Editing an antibody Fv against a putative restriction endonuclease domain

The target was a putative restriction endonuclease domain-containing protein from Chlorobiales.

Target sequence, whose residues carry no prefix: MPLSDFREWTPEDGFKYEWDNGILKTTSGMKNKERLIVSRLSRQFARTKAYQAGGELLPETDTLFAPVNKVRIPDLAFFTYEQLLQSEKGDEPIPAFVIEIISPTNTADESQTKLADYFSSDVQVVWEIFPKNKLVRVYTSLKAVTICTGDDVCSAAPAIADFTITPNQLFS

Starting Fv, with heavy (H:) and light (L:) chains each numbered sequentially: VH: DVQLQESGPGLVKPSQSLSLTCSVTGYSNSSYYIENWIRQFPGNKLEWMGYILKTGRTFYNPSLKNRVSITRDTSKNQFFLKLNSVTAEDTARYYCTRKVGPFNYWGQGTLVTVSA VL: DIVMTQSQKFMSTSVGDRVSITCKASQNIEKTLAWYQQKPGQSPKLLIYSASSRATGVPDRFTGSGSGTDFTLTINNMKSEDLADYFCQQGFDSPMTFGAGTKLELK

Computed backbone of the complex, before any changes:
């Protein structure tokens, strides 16, 4: 499937689809309890200077990662105001910060491939949120991760210097 | 410039379903949009009904008690509103909107009257 | 649901005046507040997002301020084309909700 055809297509089966160099791949859709996590993250984002400046933490947004020739749909992605302005002109901005909410049906290989794609494309920070285990993995590179539980502070720095949350706040 | 236009029947009988189409035209390459339905009652009160993401994921106002359904046809650049079991209290001007970051596009709105 | 209250339904003003329209949220919404302008026969138009940021093409005589629960839209040097209904809207929590509006009228 050409990229242009993928761009015009909306799946009718309730699945989220990514495009990998001409090949469609399904990913998990967002579950009801994950919507509460997204709401809590959105409310926390509203406190940041990035939000005040017109940046957005967007759910389920088709994002072209040109360096790896893939369209992925991060569960949440941060775009600055400037990036959003440029997108109306046809640019394909790369988010500085990505959040993936991990379900039991996700494989370790799939998650590792996503992380590699993001960091190869100059994403600065990736959070992997594990609702079942009530923990968050905060990646600043493929080799640098902090595992947050309880009252540990999950930080989106340097992508969003003042975006923080604890697992207790996120999962309560 | 992106333009939105609502269309559909202006008169609907009580207990039936209201169905509206939003047609999106004009130049935009963005994939970072959220599409909404918002209605304005007599007396000017505005109510958000729900939105749909490009992925087809929907979010609805709980006050509509599962009467609302929002769907899309990306190949036609259209998204749709269906509101079931209407009463005279659903008489309003219905707007479709598209939000892309700081850009907030509204249709002209279409009046829907619910009467016997 | 978060209730948005605009205590003045009508405000009388004159061209050249400084006008302040208030909006109060029933709970802390941080800065997740938008202001809309609606002229007769037209759809709402976004003026202010994130409490104080002007939308593209909005004149600088429109300013927004506030955070938490108390918000103000100020029109400096009011012009005749500014006679309209003004609505606040919160985006902090679902469902998104609007104030009942404030109508600016000539004295």
């Amino acid at each position: 499937m050409p990229l242009s055809d993928f761009r015009e297509w909306t799946p009718e089966d309730g699945f989220k689809y990514e495009w990998d160099n001409g090949i469609l791949k399904t990913t998990s859709g967002m579950k009801n309890k994950e919507r509460l996590i997204v709401s809590r993250l959105s409310r926390q984002f509203a406190r940041t200077k990035a939000y005040q400046a017109g940046g957005e933490l967007l759910p389920e947004t088709d994002t072209l990662f040109a360096p790896v020739n893939k369209v992925r749909i991060p569960d949440l992605a941060f775009f600055t105001y400037e990036q959003l302005l440029q997108s109306e002109k046809g640019d394909e901005p790369i988010p500085a910060f990505v959040i993936e909410i991990i379900s039991p049906t996700n494989t370790a290989d799939e998650s590792q491939t996503k992380l590699a794609d993001y960091f190869s494309s100059d994403v600065q920070v990736v959070w992997e949120i594990f609702p079942k285990n009530k923990l968050v993995r905060v990646y600043t590179s493929l080799k640098a991760v902090t595992i947050c539980t309880g009252d540990d502070v999950c930080s989106a720095a340097p992508a969003i210097a003042d975006f923080t949350i604890t697992p207790n706040q996120l999962f309560s | 410039d992106v333009q939105l236009q609502e269309s559909g029947p202006g008169l609907v009988k009580p207990s039936q379903s209201l169905s509206l189409t939003c047609s999106v035209t004009g130049y935009s390459n963005s994939s970072y949009y959220i599409e909404n339905w918002i209605r304005q009652f007599p007396g000017n009160k505005l109510e958000w009904m729900g939105y749909i993401l490009k992925t087809g994921r929907t979010f609805y106002n709980p006050s509509l008690k599962n009467r609302v359904s929002i769907t899309r046809d990306t190949s036609k650049n259209q998204f749709f509103l269906k509101l079931n079991s209407v009463t005279a209290e659903d008489t309003a001007r219905y707007y479709c909107t598209r939000k892309v970051g700081p850009f907030n596009y509204w249709g002209q709105g279409t009046l829907v009257t619910v009467s016997a | 649901d978060i209730v948005m209250t605009q205590s003045q339904k009508f405000m009388s003003t004159s061209v050249g005046d400084r006008v302040s329209i208030t909006c109060k949220a029933s709970q802390n919404i941080e800065k997740t507040l938008a202001w809309y302008q609606q002229k007769p026969g037209q759809s709402p138009k976004l003026l202010i997002y994130s409490a104080s940021s002007r939308a593209t093409g909005v004149p600088d005589r429109f300013t927004g301020s506030g955070s938490g629960t108390d918000f103000t839209l100020t029109i400096n040097n009011m012009k005749s084309e500014d006679l309209a209904d003004y609505f606040c809207q919160q985006g902090f929590d679902s469902p998104m909700t609007f104030g009942a509006g404030t109508k600016l009228e000539l004295k």

All structures and binding effects here were computed rather than measured, and could be mistaken.

Trial 1. When H:T58R in CDR-H2 and L:F92R in CDR-L3 were introduced, the predicted verdict for binding was severe impairment. H:T58 had grazed the target's R35 and L:F92 had rested on R43, but the variant could not be placed reliably. Each edit put a positive charge near a target arginine, so repulsion was a plausible cause, though neither could be blamed alone. The starting design remained the current lead.

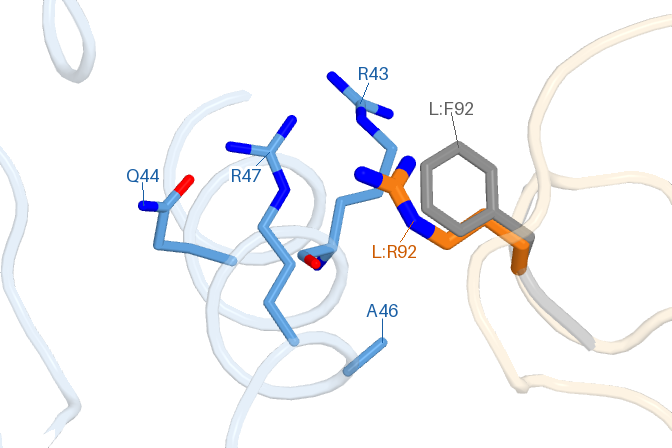
L:F92R laid onto the earlier design's pose, with the old side chain gray, the new one orange and target residues R43, Q44, A46 and R47 blue. In every panel, a dashed line is a polar contact in that particular model; the text goes by what most predictions agree on, which may be fewer bonds.

Trial 2. Within the binder, H:Y32T in CDR-H1 and H:P102Y in CDR-H3 decreased predicted affinity and were dropped. The H:Y32 ring had lain against T61, F79, S87 and P93, and H:P102 against Y81. No dependable pose emerged. Threonine may have been too small to cover the first patch, or tyrosine too bulky to replace the proline.

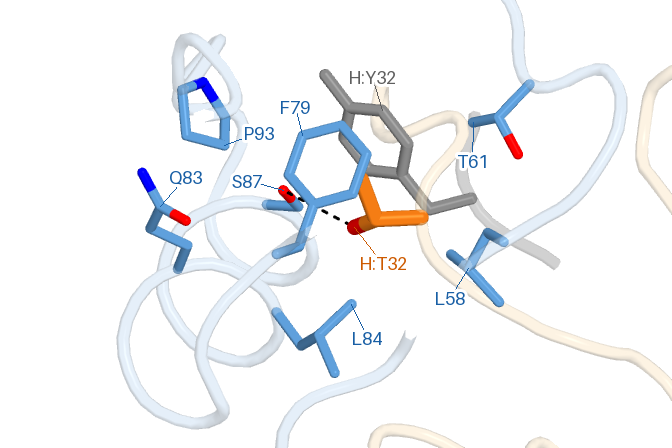
H:Y32T among target residues L58, T61, F79, L84, S87 and P93.

Trial 3. Where L:S53D was made in CDR-L2, modelled affinity fell steeply, so serine stayed. It had hydrogen-bonded to the backbone of Q52, whereas the variant's placement was uncertain. A serine hydroxyl can donate a hydrogen bond and a charged aspartate side chain cannot, which may have made it a poor neighbour for backbone oxygens.

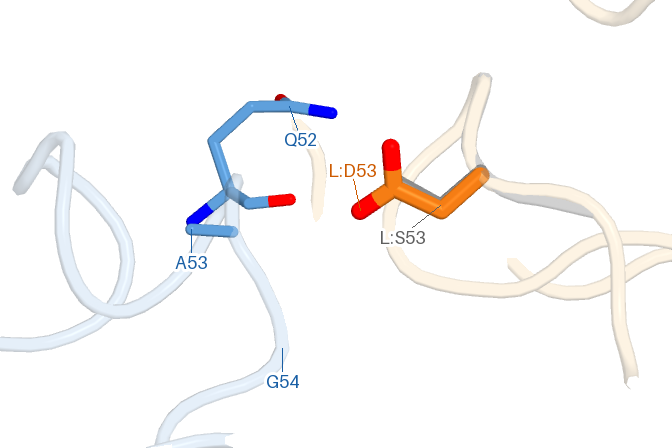
L:S53D laid onto the earlier design's pose, beside target residues Q52, A53 and G54.

Trial 4. Following L:E30W in CDR-L1, predicted binding was enhanced, and the variant became the current lead. The glutamate had leaned on the helical residue R47 and formed a salt bridge with it. Tryptophan kept the packing without the charge pair, while L:D93 gained packing against R43. A broad indole ring can lie along an arginine side chain, which perhaps more than repaid the lost bridge.

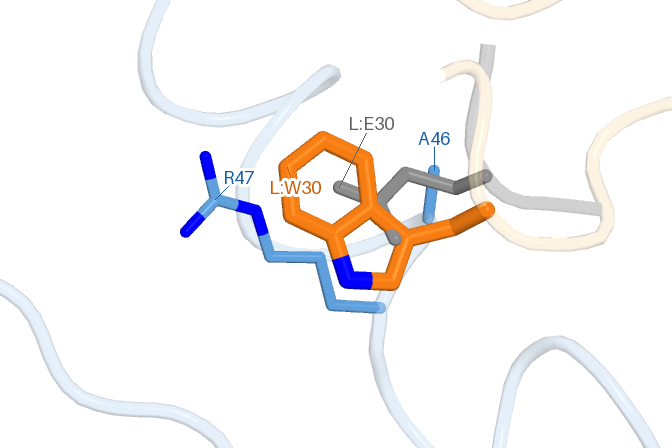
L:E30W beside target residues A46 and R47.

Trial 5. With H:S31P, H:R57S and H:V100I introduced, one in each heavy-chain CDR, the computed verdict was improvement, and all were carried forward. Proline rested on D62 where serine had hydrogen-bonded to its backbone. H:S57 replaced the arginine's packing and salt bridge at E60 with a hydrogen bond, and H:I100 only brushed E88, against which valine had packed. H:T55 also gained contact with K16. Removing a long, positive side chain may have suited that lysine, but the edits' separate contributions were unknown.

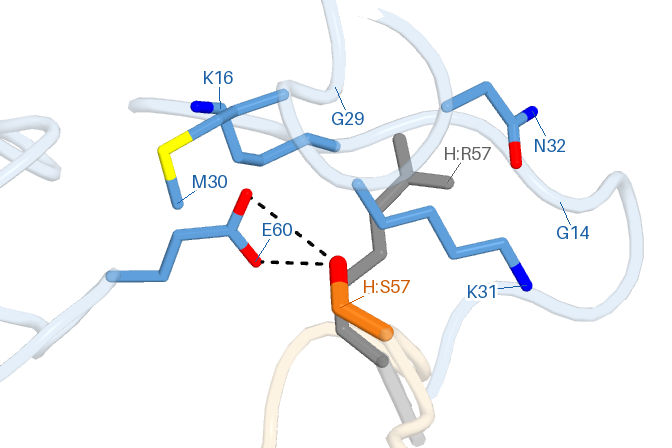
H:R57S with target residues including K16, M30 and E60.

Trial 6. The H:L53P edit in CDR-H2 greatly decreased the binder's expected affinity and was discarded. Leucine had sat against P59 and E60, and the proline variant yielded no trustworthy arrangement. Proline has less reach and restricts the backbone, so it may have both removed packing and distorted the loop.

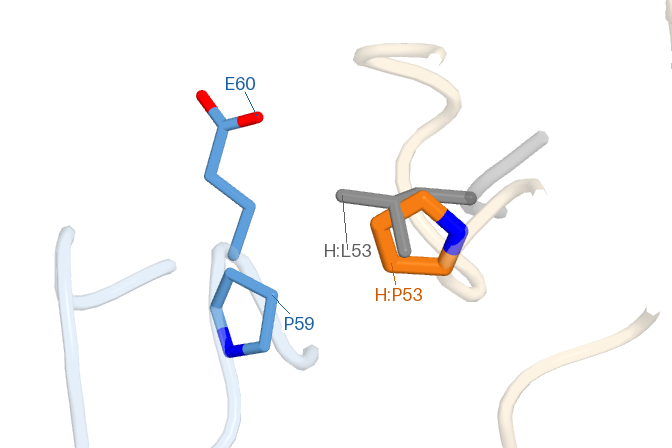
H:L53P next to target residues P59 and E60.

Trial 7. Where H:P31R in CDR-H1, L:T32W in CDR-L1 and the framework edit L:Y49L were made together, predicted affinity dropped sharply, leaving the current lead unchanged. H:P31 had contacted D62, L:T32 had fitted against A46 and Y51, and L:Y49 had skimmed G54 and Y81. The new contacts could not be established. Tryptophan may have overfilled the threonine's space, although the other edits could equally have contributed.

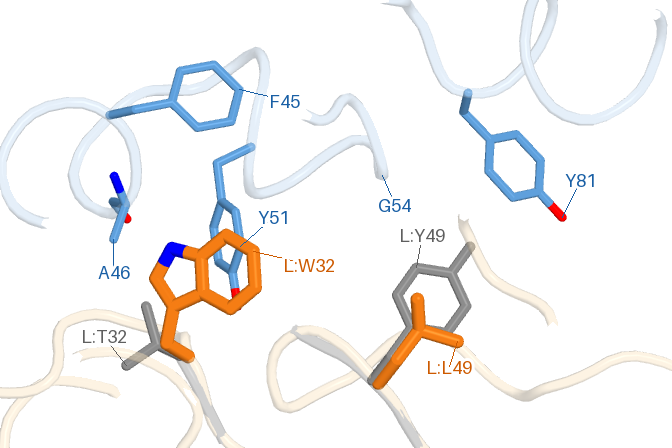
L:T32W and L:Y49L laid onto the earlier design's pose, with target residues F45, A46, Y51, G54 and Y81.

Trial 8. Following H:Y32R, modelled binding was greatly reduced, and the edit was set aside. Tyrosine had nestled among L58, T61, F79, S87 and P93, while the arginine variant had no convincing placement. This largely nonpolar patch probably offered little compensation for burying a charge. The result also fitted the idea that losing the ring had mattered in trial 2.

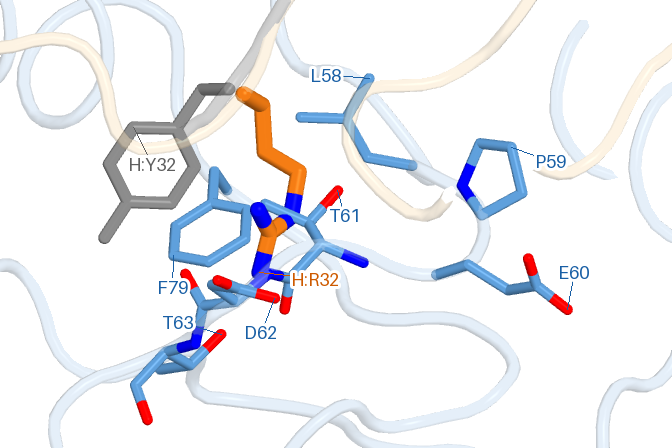
H:Y32R laid onto the earlier design's pose, with target residues L58 through T63 and F79.

Trial 9. When H:Y32F and the CDR-L3 edit L:D93F were introduced, the prediction was an improvement, and both entered the current lead. H:F32 kept the tyrosine's partners and added L84. L:F93 lost the aspartate's salt bridge to R43 but still lay against it, and L:S50 gained a backbone hydrogen bond to Q52. Shedding a hydroxyl plausibly suited the nonpolar patch, and a ring on an arginine echoed trial 4, but neither edit was tested alone.

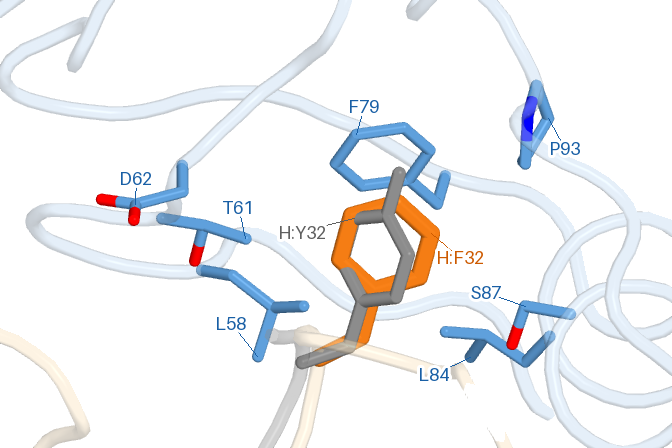
H:Y32F among target residues L58, T61, F79, L84, S87 and P93.

Trial 10. Within CDR-H3, H:P102F strongly decreased predicted affinity, so proline was retained. Its compact ring had rested on Y81, and the variant's position on the target was unresolved. Phenylalanine may have been too large, or the loop may have needed proline to hold its shape.

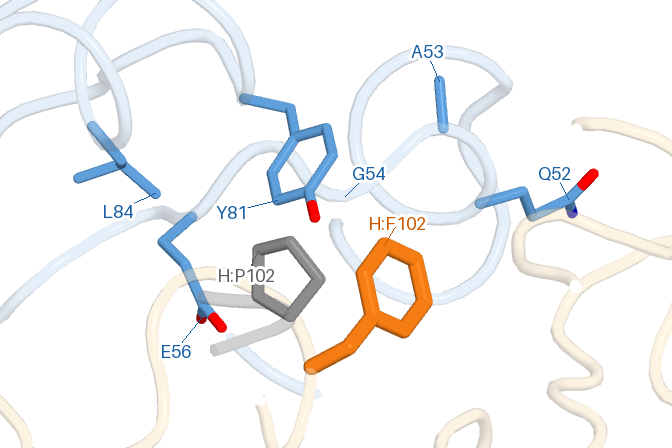
H:P102F with target residues including G54, E56, Y81 and L84.

Trial 11. Where H:F103K was made in CDR-H3, computed affinity climbed, giving a new current lead. Phenylalanine had packed against L85 and E88, whereas lysine formed a salt bridge with E88. H:Y33 gained packing and a hydrogen bond with the same glutamate, and H:T74 gained a hydrogen bond to T10, although L:S50 lost its backbone bond to Q52. The acidic E88 apparently favored a complementary charge over a nonpolar ring.

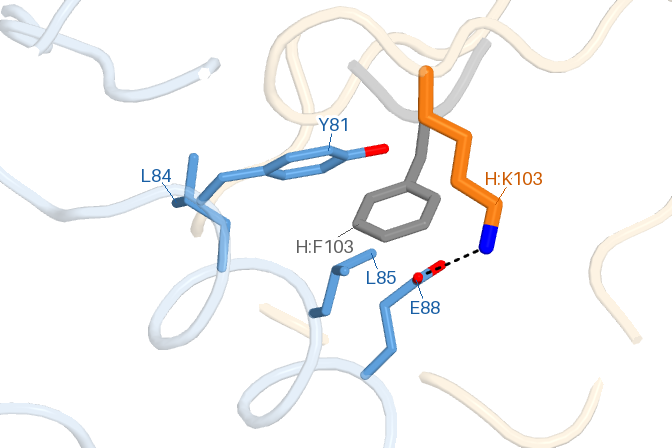
H:F103K beside target residues Y81, L84, L85 and E88.

Trial 12. Following H:P102F, now tried beside H:K103, predicted binding was again much reduced, and the current lead stood. Proline had contacted G54 and Y81, but phenylalanine met I23, with the binder in a different pose. The shift suggested that the original arrangement could not accommodate this edit even with a new neighbour.

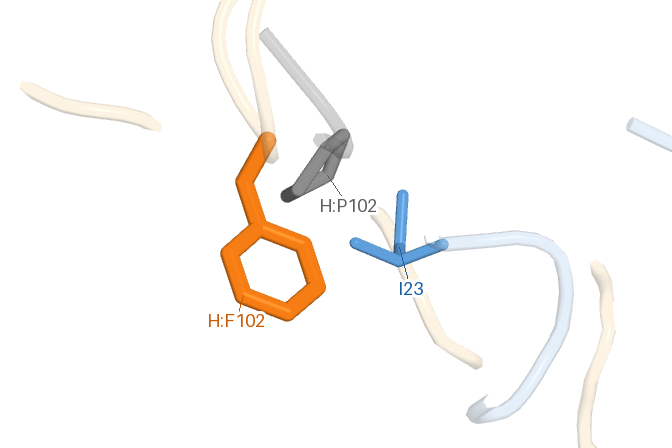
H:P102F near target residue I23, with the old binder laid onto the new pose.

Trial 13. With H:G101T in CDR-H3 and L:F92W and L:F93W in CDR-L3, the modelled verdict was heavy impairment, and none was kept. Glycine had lightly touched G54, E56 and L84, both phenylalanines had lain on R43, and L:F92 had also met A46. The binder now sat differently, with H:T101 on I23, both tryptophans on target residue L3, and L:W93 also on S4. L:W92 additionally made a backbone-to-backbone hydrogen bond with that leucine. Every edit added bulk, so crowding at the original site was possible, but its source could not be singled out.

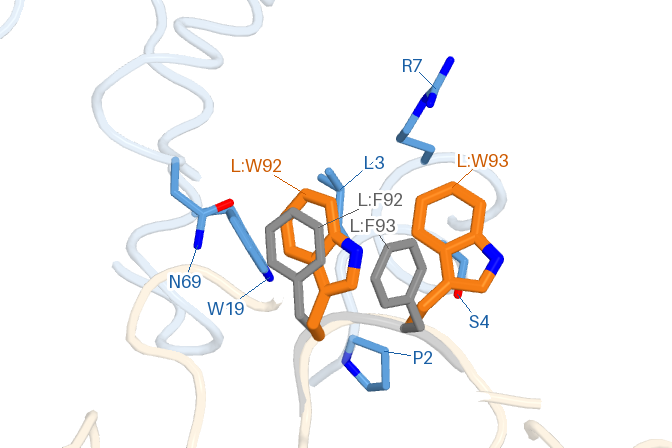
L:F92W and L:F93W near target residues P2, L3 and S4, with the old binder laid onto the new pose.

Trial 14. The H:F59D edit in CDR-H2 increased the binder's predicted affinity and joined the current lead. Phenylalanine had leaned on R35, yet aspartate made no lasting contact with the target. Nearby, H:T55 exchanged its hydrogen bond to E60 for one to that residue's backbone and gained packing against T61. The contacts did not clearly explain the gain; a resettled loop or longer-range attraction to R35 might have helped.

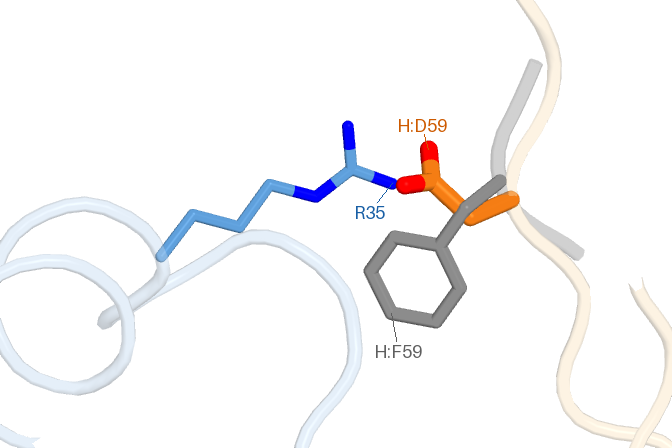
H:F59D with target residue R35.

Trial 15. Where H:P31H was made, expected affinity was roughly preserved, and the current lead kept its proline. That residue had by now only grazed R7, T61 and D62, whereas histidine packed against R7 and hydrogen-bonded to it. H:S30 gained a backbone bond with S87 and contact with E88, and H:T55 reached D62. However, H:S28 lost its bond to the E88 backbone, and H:Y33 lost its bond and packing at E88. The gains and losses seemingly cancelled.

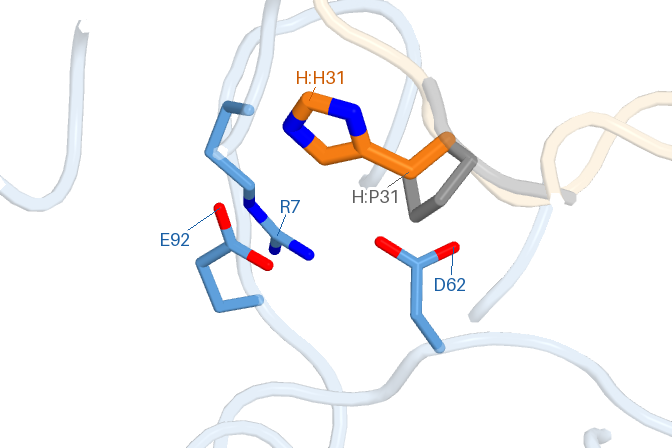
H:P31H with target residues R7, D62 and E92.

Trial 16. Following H:P102D, computed binding was sharply reduced, and the edit was rejected. Proline's packing against G54 and Y81 disappeared, and aspartate found no steady partner in an altered pose. Since a small acidic residue had now fared poorly alongside the aromatic ones, bulk alone seemed an insufficient explanation. Proline's particular fit or backbone constraint was the likelier requirement.

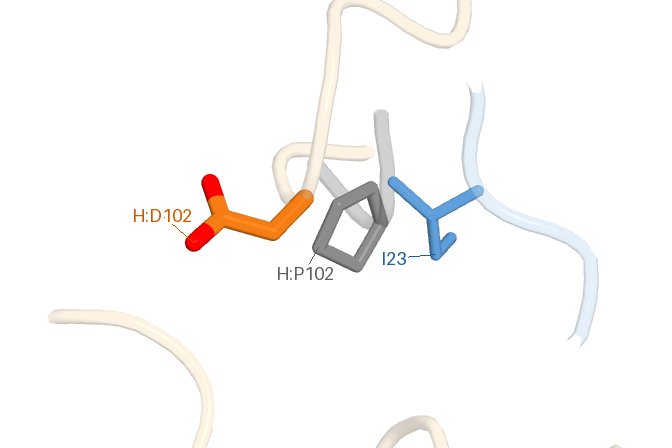
H:P102D and target residue I23, with the old binder laid onto the new pose.

The best design overall came from trial 14 and carried H:S31P, H:Y32F, H:R57S, H:F59D, H:V100I, H:F103K, L:E30W and L:D93F. It was predicted to bind far better than the starting Fv, with a confidently modelled interface.

Final sequence: VH: DVQLQESGPGLVKPSQSLSLTCSVTGYSNSPFYIENWIRQFPGNKLEWMGYILKTGSTDYNPSLKNRVSITRDTSKNQFFLKLNSVTAEDTARYYCTRKIGPKNYWGQGTLVTVSA VL: DIVMTQSQKFMSTSVGDRVSITCKASQNIWKTLAWYQQKPGQSPKLLIYSASSRATGVPDRFTGSGSGTDFTLTINNMKSEDLADYFCQQGFFSPMTFGAGTKLELK

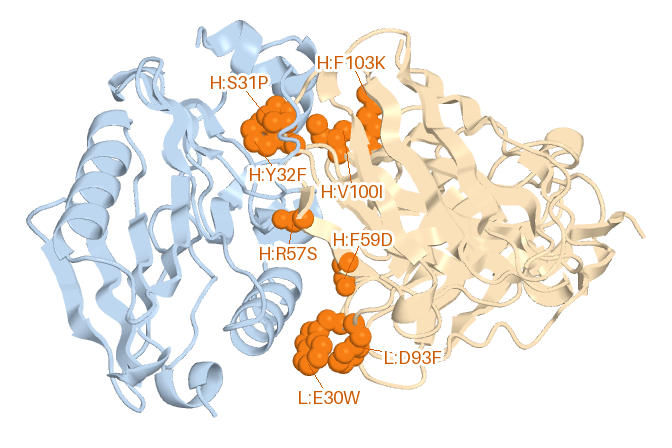
The whole final complex, with the target pale blue, the binder pale orange and side chains that differ from the start as orange spheres.

On the heavy chain, the predictions favored an aromatic ring at H:32 against the patch around L58, F79, L84 and P93, leucine at H:53 against P59, and proline at H:102 against G54 and Y81. They also favored a positive side chain at H:103 for E88, which H:S28, H:Y33, H:I100 and H:Y105 contacted as well. The small hydroxyl residues H:T55 and H:S57 engaged K16 and E60, and aspartate was preferred to phenylalanine at H:59. Salt bridges from H:K54 to D62 and H:K99 to E56 were present but untested.

On the light chain, the predictions favored aromatic faces against the helical arginines, with tryptophan at L:30 on R47 and phenylalanines at L:92 and L:93 on R43, though only the tryptophan's benefit was isolated. Small polar residues at L:32, L:50 and L:53 lined the region around Y51 and Q52.

The clearest things to avoid, by these predictions, were arginine at H:32, proline at H:53, aspartate at L:53 and replacement of H:P102. Arginine at H:58 or L:92 and extra bulk at H:101, L:32, L:92 or L:93 also deserved caution, although each was tried only in combination.